Client: The target is a DNA replication complex GINS family protein from the TACK group.

Target sequence: MLRSDSDSINSIVVEQIKRFEVDFLNSMTKVKVLVGGHKIKTGEGSVIELEEGSTVEVERWIAEELVRSGIAAPRDEVQLDRVALNRLRWLETSVSSEYLRPVPQGFYPLARRLLKSARATNPELANEVDSAIREIVNARIRKIVRLAIAPNIMTEVYASLQPEEQLLYNVIYGCLNAWKDGVLGAEWK

Starting minibinder: MSKESLERLEKAYEAAKKNPNIDKEKLKNVKEDYEDAKKGKYDDAIAFGAFRPDGTYVGYAIIEK

The predicted pose of the binder on its target:
Amino acid sequence: MLRSDSDSINSIVVEQIKRFEVDFLNSMTKVKVLVGGHKIKTGEGSVIELEEGSTVEVERWIAEELVRSGIAAPRDEVQLDRVALNRLRWLETSVSSEYLRPVPQGFYPLARRLLKSARATNPELANEVDSAIREIVNARIRKIVRLAIAPNIMTEVYASLQPEEQLLYNVIYGCLNAWKDGVLGAEWK
Amino acid sequence: MSKESLERLEKAYEAAKKNPNIDKEKLKNVKEDYEDAKKGKYDDAIAFGAFRPDGTYVGYAIIEK
């Protein structure tokens, strides 16, 4: 009975995570053109001419192929590599860290990409990256639950959460408020 | 156009056809580019598509010299 409603909520969460991946792929990023003379034709009819040495702003899914093909290199300051990941792990899990530490915009899609890349390189690197990601995620989950218990969240704190984290917060907060209303609500007066 | 690129463009076209909500102009464009690529229009070009994790079509691009 309640299982059917739980399955519906789970499906909504999974679907929204997939939509955030699409939002990430459609987000704009900058690349530096390494090899000039190419032009990009898109399905929407736009044409972008690539001049060697120039910086162009394109949707991330296009940027990823340009980089894979050796035509361009990343120029956007928002990157996640193994060194940055280990720094984030240390910051998120160390010393009285009651607050969520800043993470790069698009952290979860970037973390997935780093793990995929590590798996293509060797198992030891993949294990290290996977472990660091899991430590960060688990620490942030605990802090998000803590935020959801409070009656309110500061606008700045909520806005600092990644989209995936705002989703998690909203589901937990809504569930906790429904529970509190059920336990302490007017129907027991 | 390499065999790999042509296959990637074909995959994009097939996915676009399966999307009942696809914009008619976008479907026309991917069809025309795929047919043109088969006829040899895009020599040495790189073609690729983008898809959501559930396979839903996002778009395609052709990189040519």

Consultant: Every structure and binding outcome here is computed rather than measured.

Client: What does p.Ala61Lys do in the binder's second strand?

Consultant: It ranks lower than the starting design, which remains our template. Ala61 rests against target Trp61, whereas the lysine variant has no reliable modelled pose. A long, charged side chain probably fits poorly where a methyl group meets the aromatic ring.

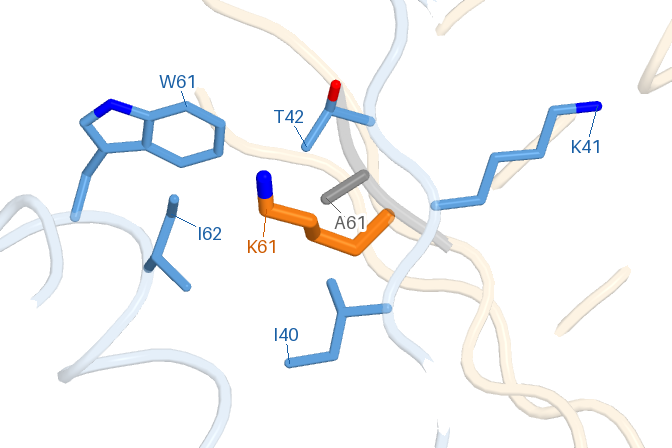
The p.Ala61Lys site near target Trp61 and Ile62, with the old side chain gray, the new one orange and target residues blue. Here and below, any dashes link polar atoms that lie close in one sampled model; only those that persist from model to model count as bonds in the text.

Client: And p.Glu64Pro, further along that strand?

Consultant: Computed binding goes down. Glu64 lies against target Lys39 and forms a backbone hydrogen bond with it, but with proline the binder cannot be placed confidently. Proline lacks an amide hydrogen and restricts the backbone, so it likely disrupts the strand pairing.

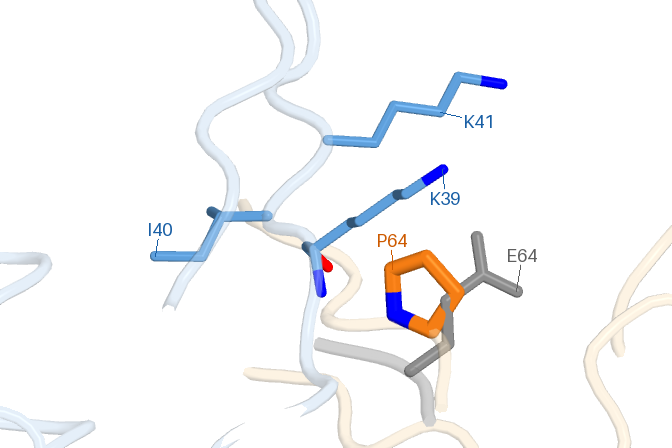
Replacement p.Glu64Pro with target Lys39, Ile40 and Lys41.

Client: What about p.Glu64Ser?

Consultant: This is predicted to be tolerated, ranking about level, so the template stands. Serine keeps the backbone bond to target Lys39 but gives up the packing. Elsewhere, binder Ile46 meets target Glu65, and binder Pro53 meets target Val22. The backbone bond seems to matter more here than the negative charge.

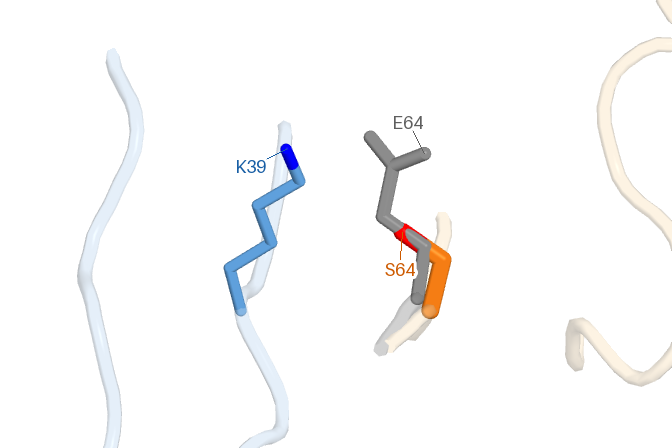
Replacement p.Glu64Ser beside target Lys39.

Client: How does p.Tyr60Phe fare, in the same strand?

Consultant: It is a poorer predicted binder. Tyr60 sits against target Gly43 and bonds to it backbone to backbone, while the phenylalanine variant yields no trustworthy pose. Only a hydroxyl is removed, and these contacts do not explain why that matters.

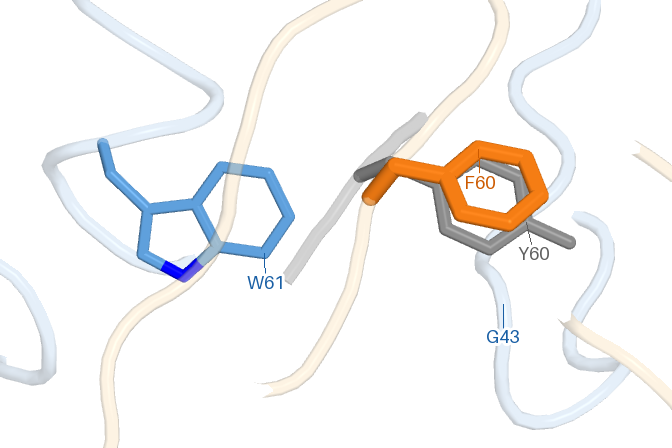
Replacement p.Tyr60Phe with target Gly43 and Trp61.

Client: And p.Glu64Tyr?

Consultant: It ranks higher and becomes the template. Tyrosine retains the backbone bond and packs against both Lys39 and Lys41 of the target. Binder Asp33 also gains packing on that Lys41, though binder Lys26 loses its packing on target Glu44. The ring plausibly offers a broad surface for the lysines' hydrocarbon stems.

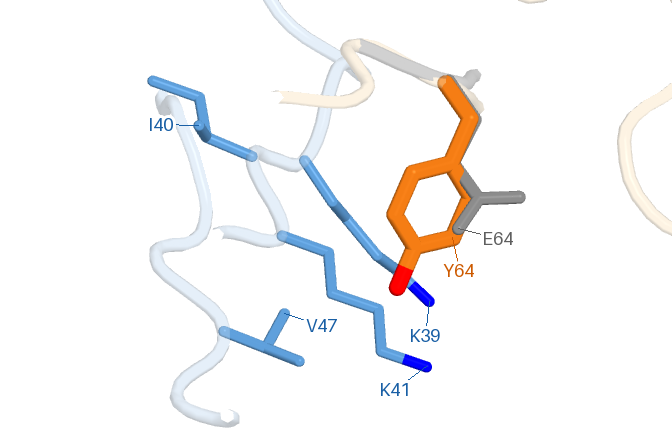
Replacement p.Glu64Tyr among target Lys39, Ile40, Lys41 and Val47.

Client: What if p.Arg8Lys, p.Asp54Gln, p.Ile63Phe and p.Tyr64Phe come together?

Consultant: Computed binding is about unchanged, and none is carried forward. In the first helix, Lys8 loses arginine's salt bridge to target Glu65, along with its proximity to the like-charged Arg68. Loop residue Gln54 newly reaches target Lys18. Phe63 keeps target His38 but trades Leu66 for Leu50 and Ile71, while Phe64 preserves tyrosine's contacts.

Binder Tyr42 also loses its hydrogen bond to target Lys41, and binder Phe48 its contact with target Ile62. Gains and losses may cancel, but their separate effects are unknown.

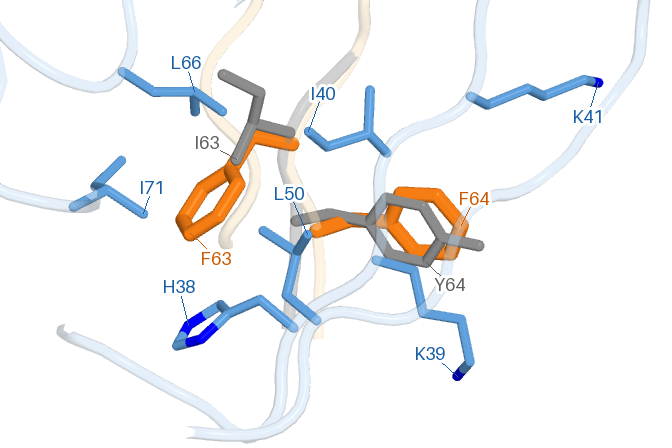
Replacements p.Ile63Phe and p.Tyr64Phe with target His38, Lys39, Lys41, Leu50, Leu66 and Ile71.

Client: What happens with p.Asp33Tyr, in the second helix?

Consultant: It is predicted to be severely damaging. Asp33 packs against target Lys41 and forms a salt bridge with it, and the tyrosine variant has no dependable pose. Swapping a compact acid for a bulky neutral ring probably leaves that lysine without its charge partner, close to the binder's own Lys41.

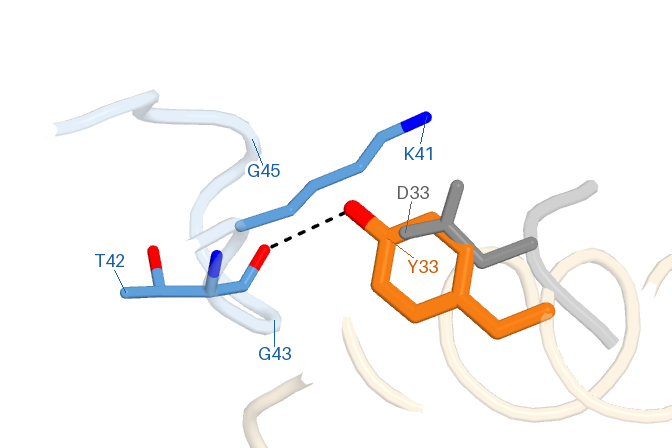
Replacement p.Asp33Tyr near target Lys41, Thr42, Gly43 and Gly45.

Client: How about p.Gly59Leu, p.Ala61Pro, p.Ile62Val and p.Ile63Arg, all in the second strand?

Consultant: That variant ranks far lower. In the template, Gly59 grazes target Trp61, Ala61 packs against it, Ile62 pairs with the backbone of target Lys41, and Ile63 contacts target His38 and Leu66. The variant has no convincing placement. Proline within a strand and arginine at a hydrophobic contact are plausible causes, but no replacement can be singled out.

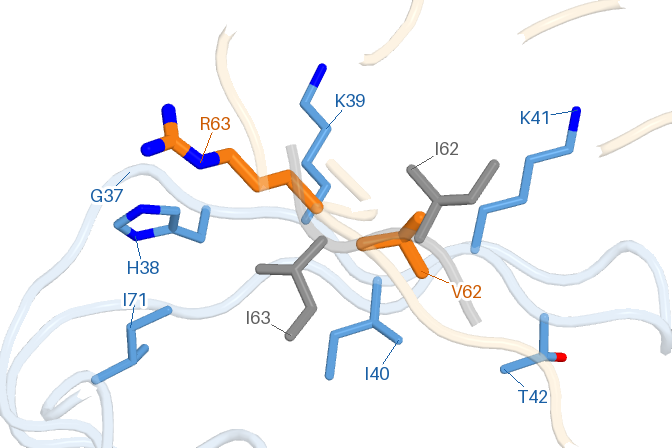
Replacements p.Ile63Arg and p.Ile62Val, laid onto the template's pose, near target His38, Lys41 and Ile71.

Client: And p.Lys65Gly, at the binder's C-terminus?

Consultant: This is predicted to impair binding. Lys65 lies against target His38, whereas glycine only brushes Gly37 and His38. Removing the side chain likely costs useful packing and may loosen the end of the strand.

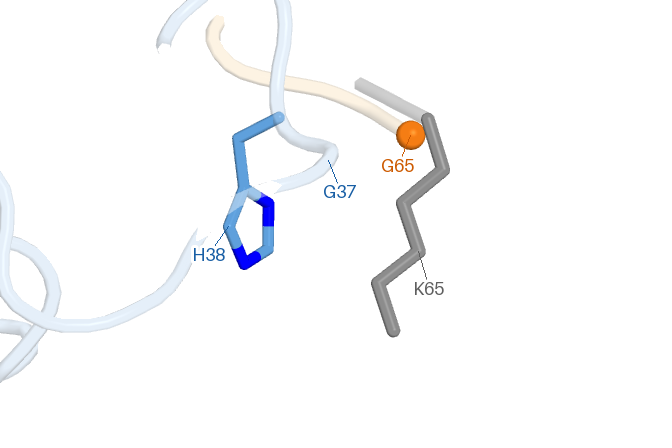
Replacement p.Lys65Gly beside target Gly37 and His38.

Client: Where does p.Ile62Phe land?

Consultant: It ranks lower than the template. Phenylalanine keeps the backbone bond to target Lys41 and adds packing on it, and binder Ile63 reaches target Ile71. However, binder Asp33 stops packing on that lysine, and binder Arg8 loses its salt bridge to target Glu65. The larger ring may displace its neighbours, costing more than it contributes.

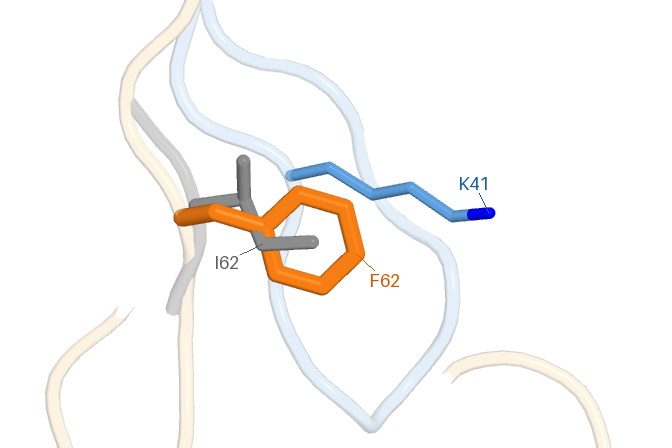
Replacement p.Ile62Phe next to target Lys41.

Client: What does p.Gly59Asp do?

Consultant: Computed binding goes up, and this variant is the new template. Where glycine scarcely reaches target Trp61, aspartate packs against it and hydrogen-bonds to the backbone of target Gly43. A short polar side chain seems well suited to linking the target's loop and helix here.

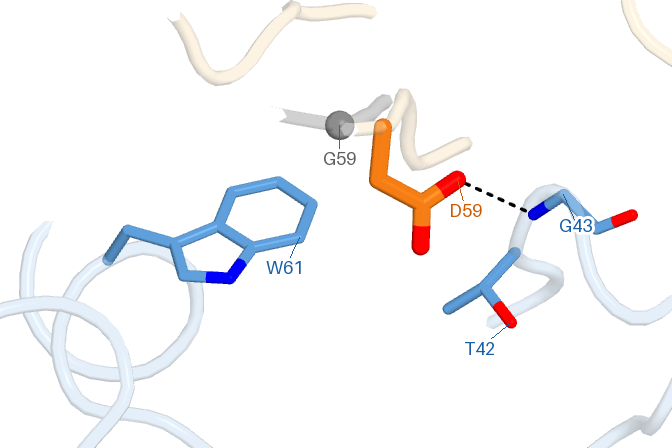
Replacement p.Gly59Asp with target Thr42, Gly43 and Trp61.

Client: And p.Asn29Met, in the second helix?

Consultant: The ranking hardly moves, so Asn29 stays. Its hydrogen bond to the backbone of target Gly43 gives way to methionine packing on Gly43 and Gly45. Apparently either kind of contact serves against this glycine-rich stretch.

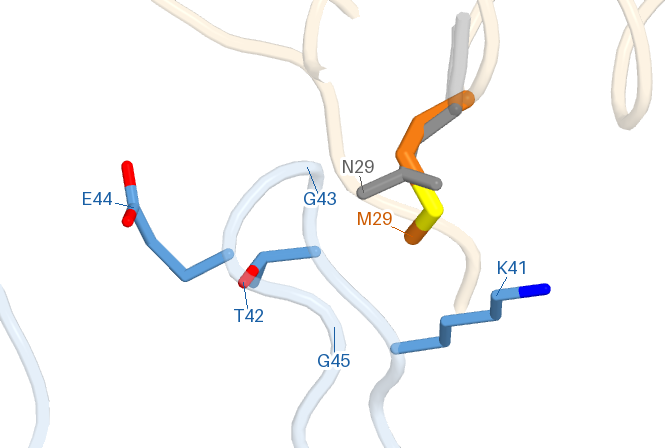
Replacement p.Asn29Met alongside target Lys41 through Gly45.

Client: What about p.Ala50Leu, in the first strand?

Consultant: It is a better predicted binder and takes over as the template. Alanine contacts only target Trp61, while leucine also reaches Leu25. Binder Ala61 additionally settles against target Ile62. The longer nonpolar side chain probably covers this hydrophobic patch more fully.

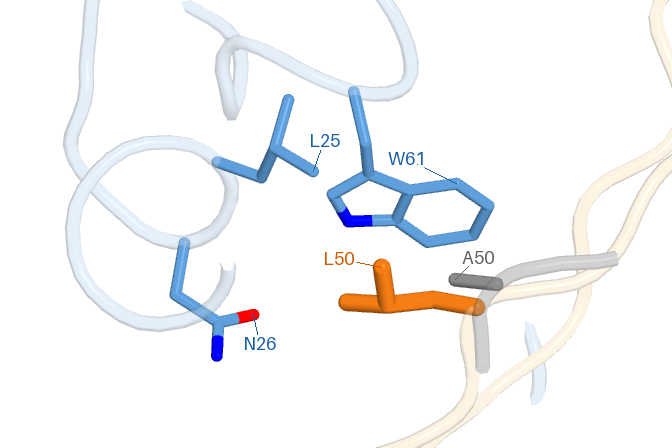
Replacement p.Ala50Leu with target Leu25, Asn26 and Trp61.

Client: How do p.Lys26Met, p.Val58Ile, p.Tyr60Ser and p.Ile62Val fare together?

Consultant: The set is predicted to be advantageous, and all four enter the template. In the second helix, Met26 packs on target Gly43 and Glu44, which lysine only skims. Ile58 lightly touches target Val22, where valine grazes Asn26. Ser60 sheds tyrosine's packing on target Thr42 and Gly43 but keeps the backbone bond to Gly43, and Val62 keeps the one to target Lys41.

Binder Asn29 gains packing on target Gly43, and binder Asp59 bonds to the backbone of target Glu44, while binder Ala61 loses contact with target Ile62. A closer fit around the target's loop may explain the gain, though no single replacement can take the credit.

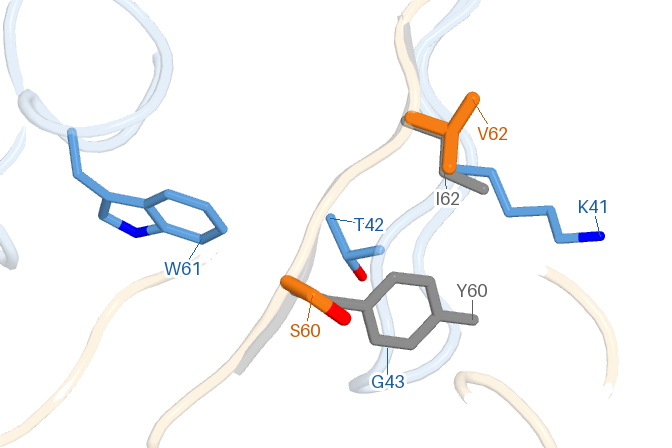
Replacements p.Tyr60Ser and p.Ile62Val with target Lys41, Thr42, Gly43 and Trp61.

Client: And p.Ser60Glu?

Consultant: Computed binding drops sharply, so serine stays. Ser60 pairs with the backbone of target Gly43, but glutamate leaves the binder's position uncertain. An added negative charge beside binder Asp59 may be unfavorable. Both residues accommodated here, tyrosine and serine, carry a hydroxyl that phenylalanine and glutamate lack, although no contact establishes a role for it.

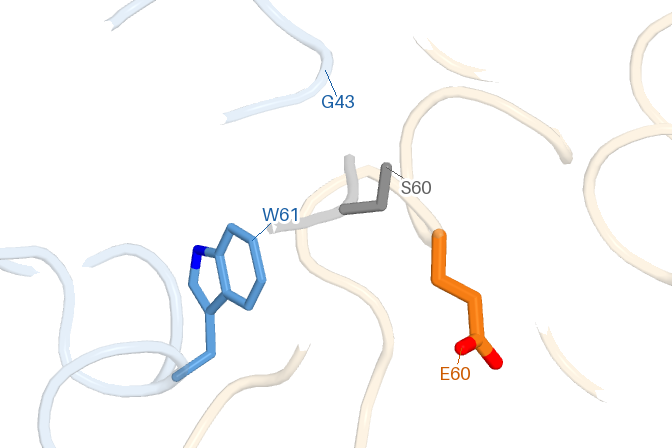
Replacement p.Ser60Glu, laid onto the template's pose, with target Gly43 and Trp61.

Client: Which design is best overall?

Consultant: The current template, carrying p.Lys26Met, p.Ala50Leu, p.Val58Ile, p.Gly59Asp, p.Tyr60Ser, p.Ile62Val and p.Glu64Tyr. It ranks far higher than the start, with a confidently predicted interface.

Final sequence: MSKESLERLEKAYEAAKKNPNIDKEMLKNVKEDYEDAKKGKYDDAIAFGLFRPDGTYIDSAVIYK

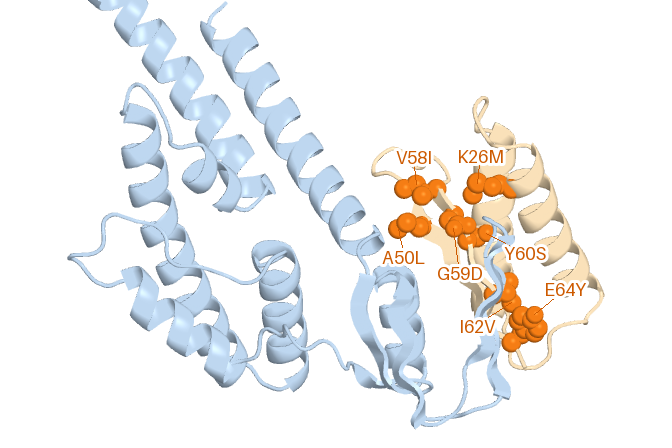
The whole final complex, with the target pale blue, the binder pale orange and side chains that differ from the start as orange spheres.

Client: What does this target want from a binder?

Consultant: The predictions favor a strand whose positions 60, 62 and 64 pair with the backbone of target Gly43, Lys41 and Lys39. Serine or tyrosine suits 60, valine or isoleucine suits 62, and an aromatic ring at 64 can rest against target Lys39.

They also favor nonpolar cover around target Trp61, from binder Phe48, Leu50 and a small Ala61, with Leu50 extending to target Leu25. Binder Ile63 and Lys65 pack against target His38. Short acids do well at binder 33, pairing with target Lys41, and at 59, bonding to the target's Gly43–Glu44 backbone. Binder Met26 and Asn29 line that same loop.

The predictions argue against proline in the pairing strand, lysine at binder 61, phenylalanine at 60 or 62, glutamate at 60, tyrosine in place of Asp33, and trimming Lys65 to glycine.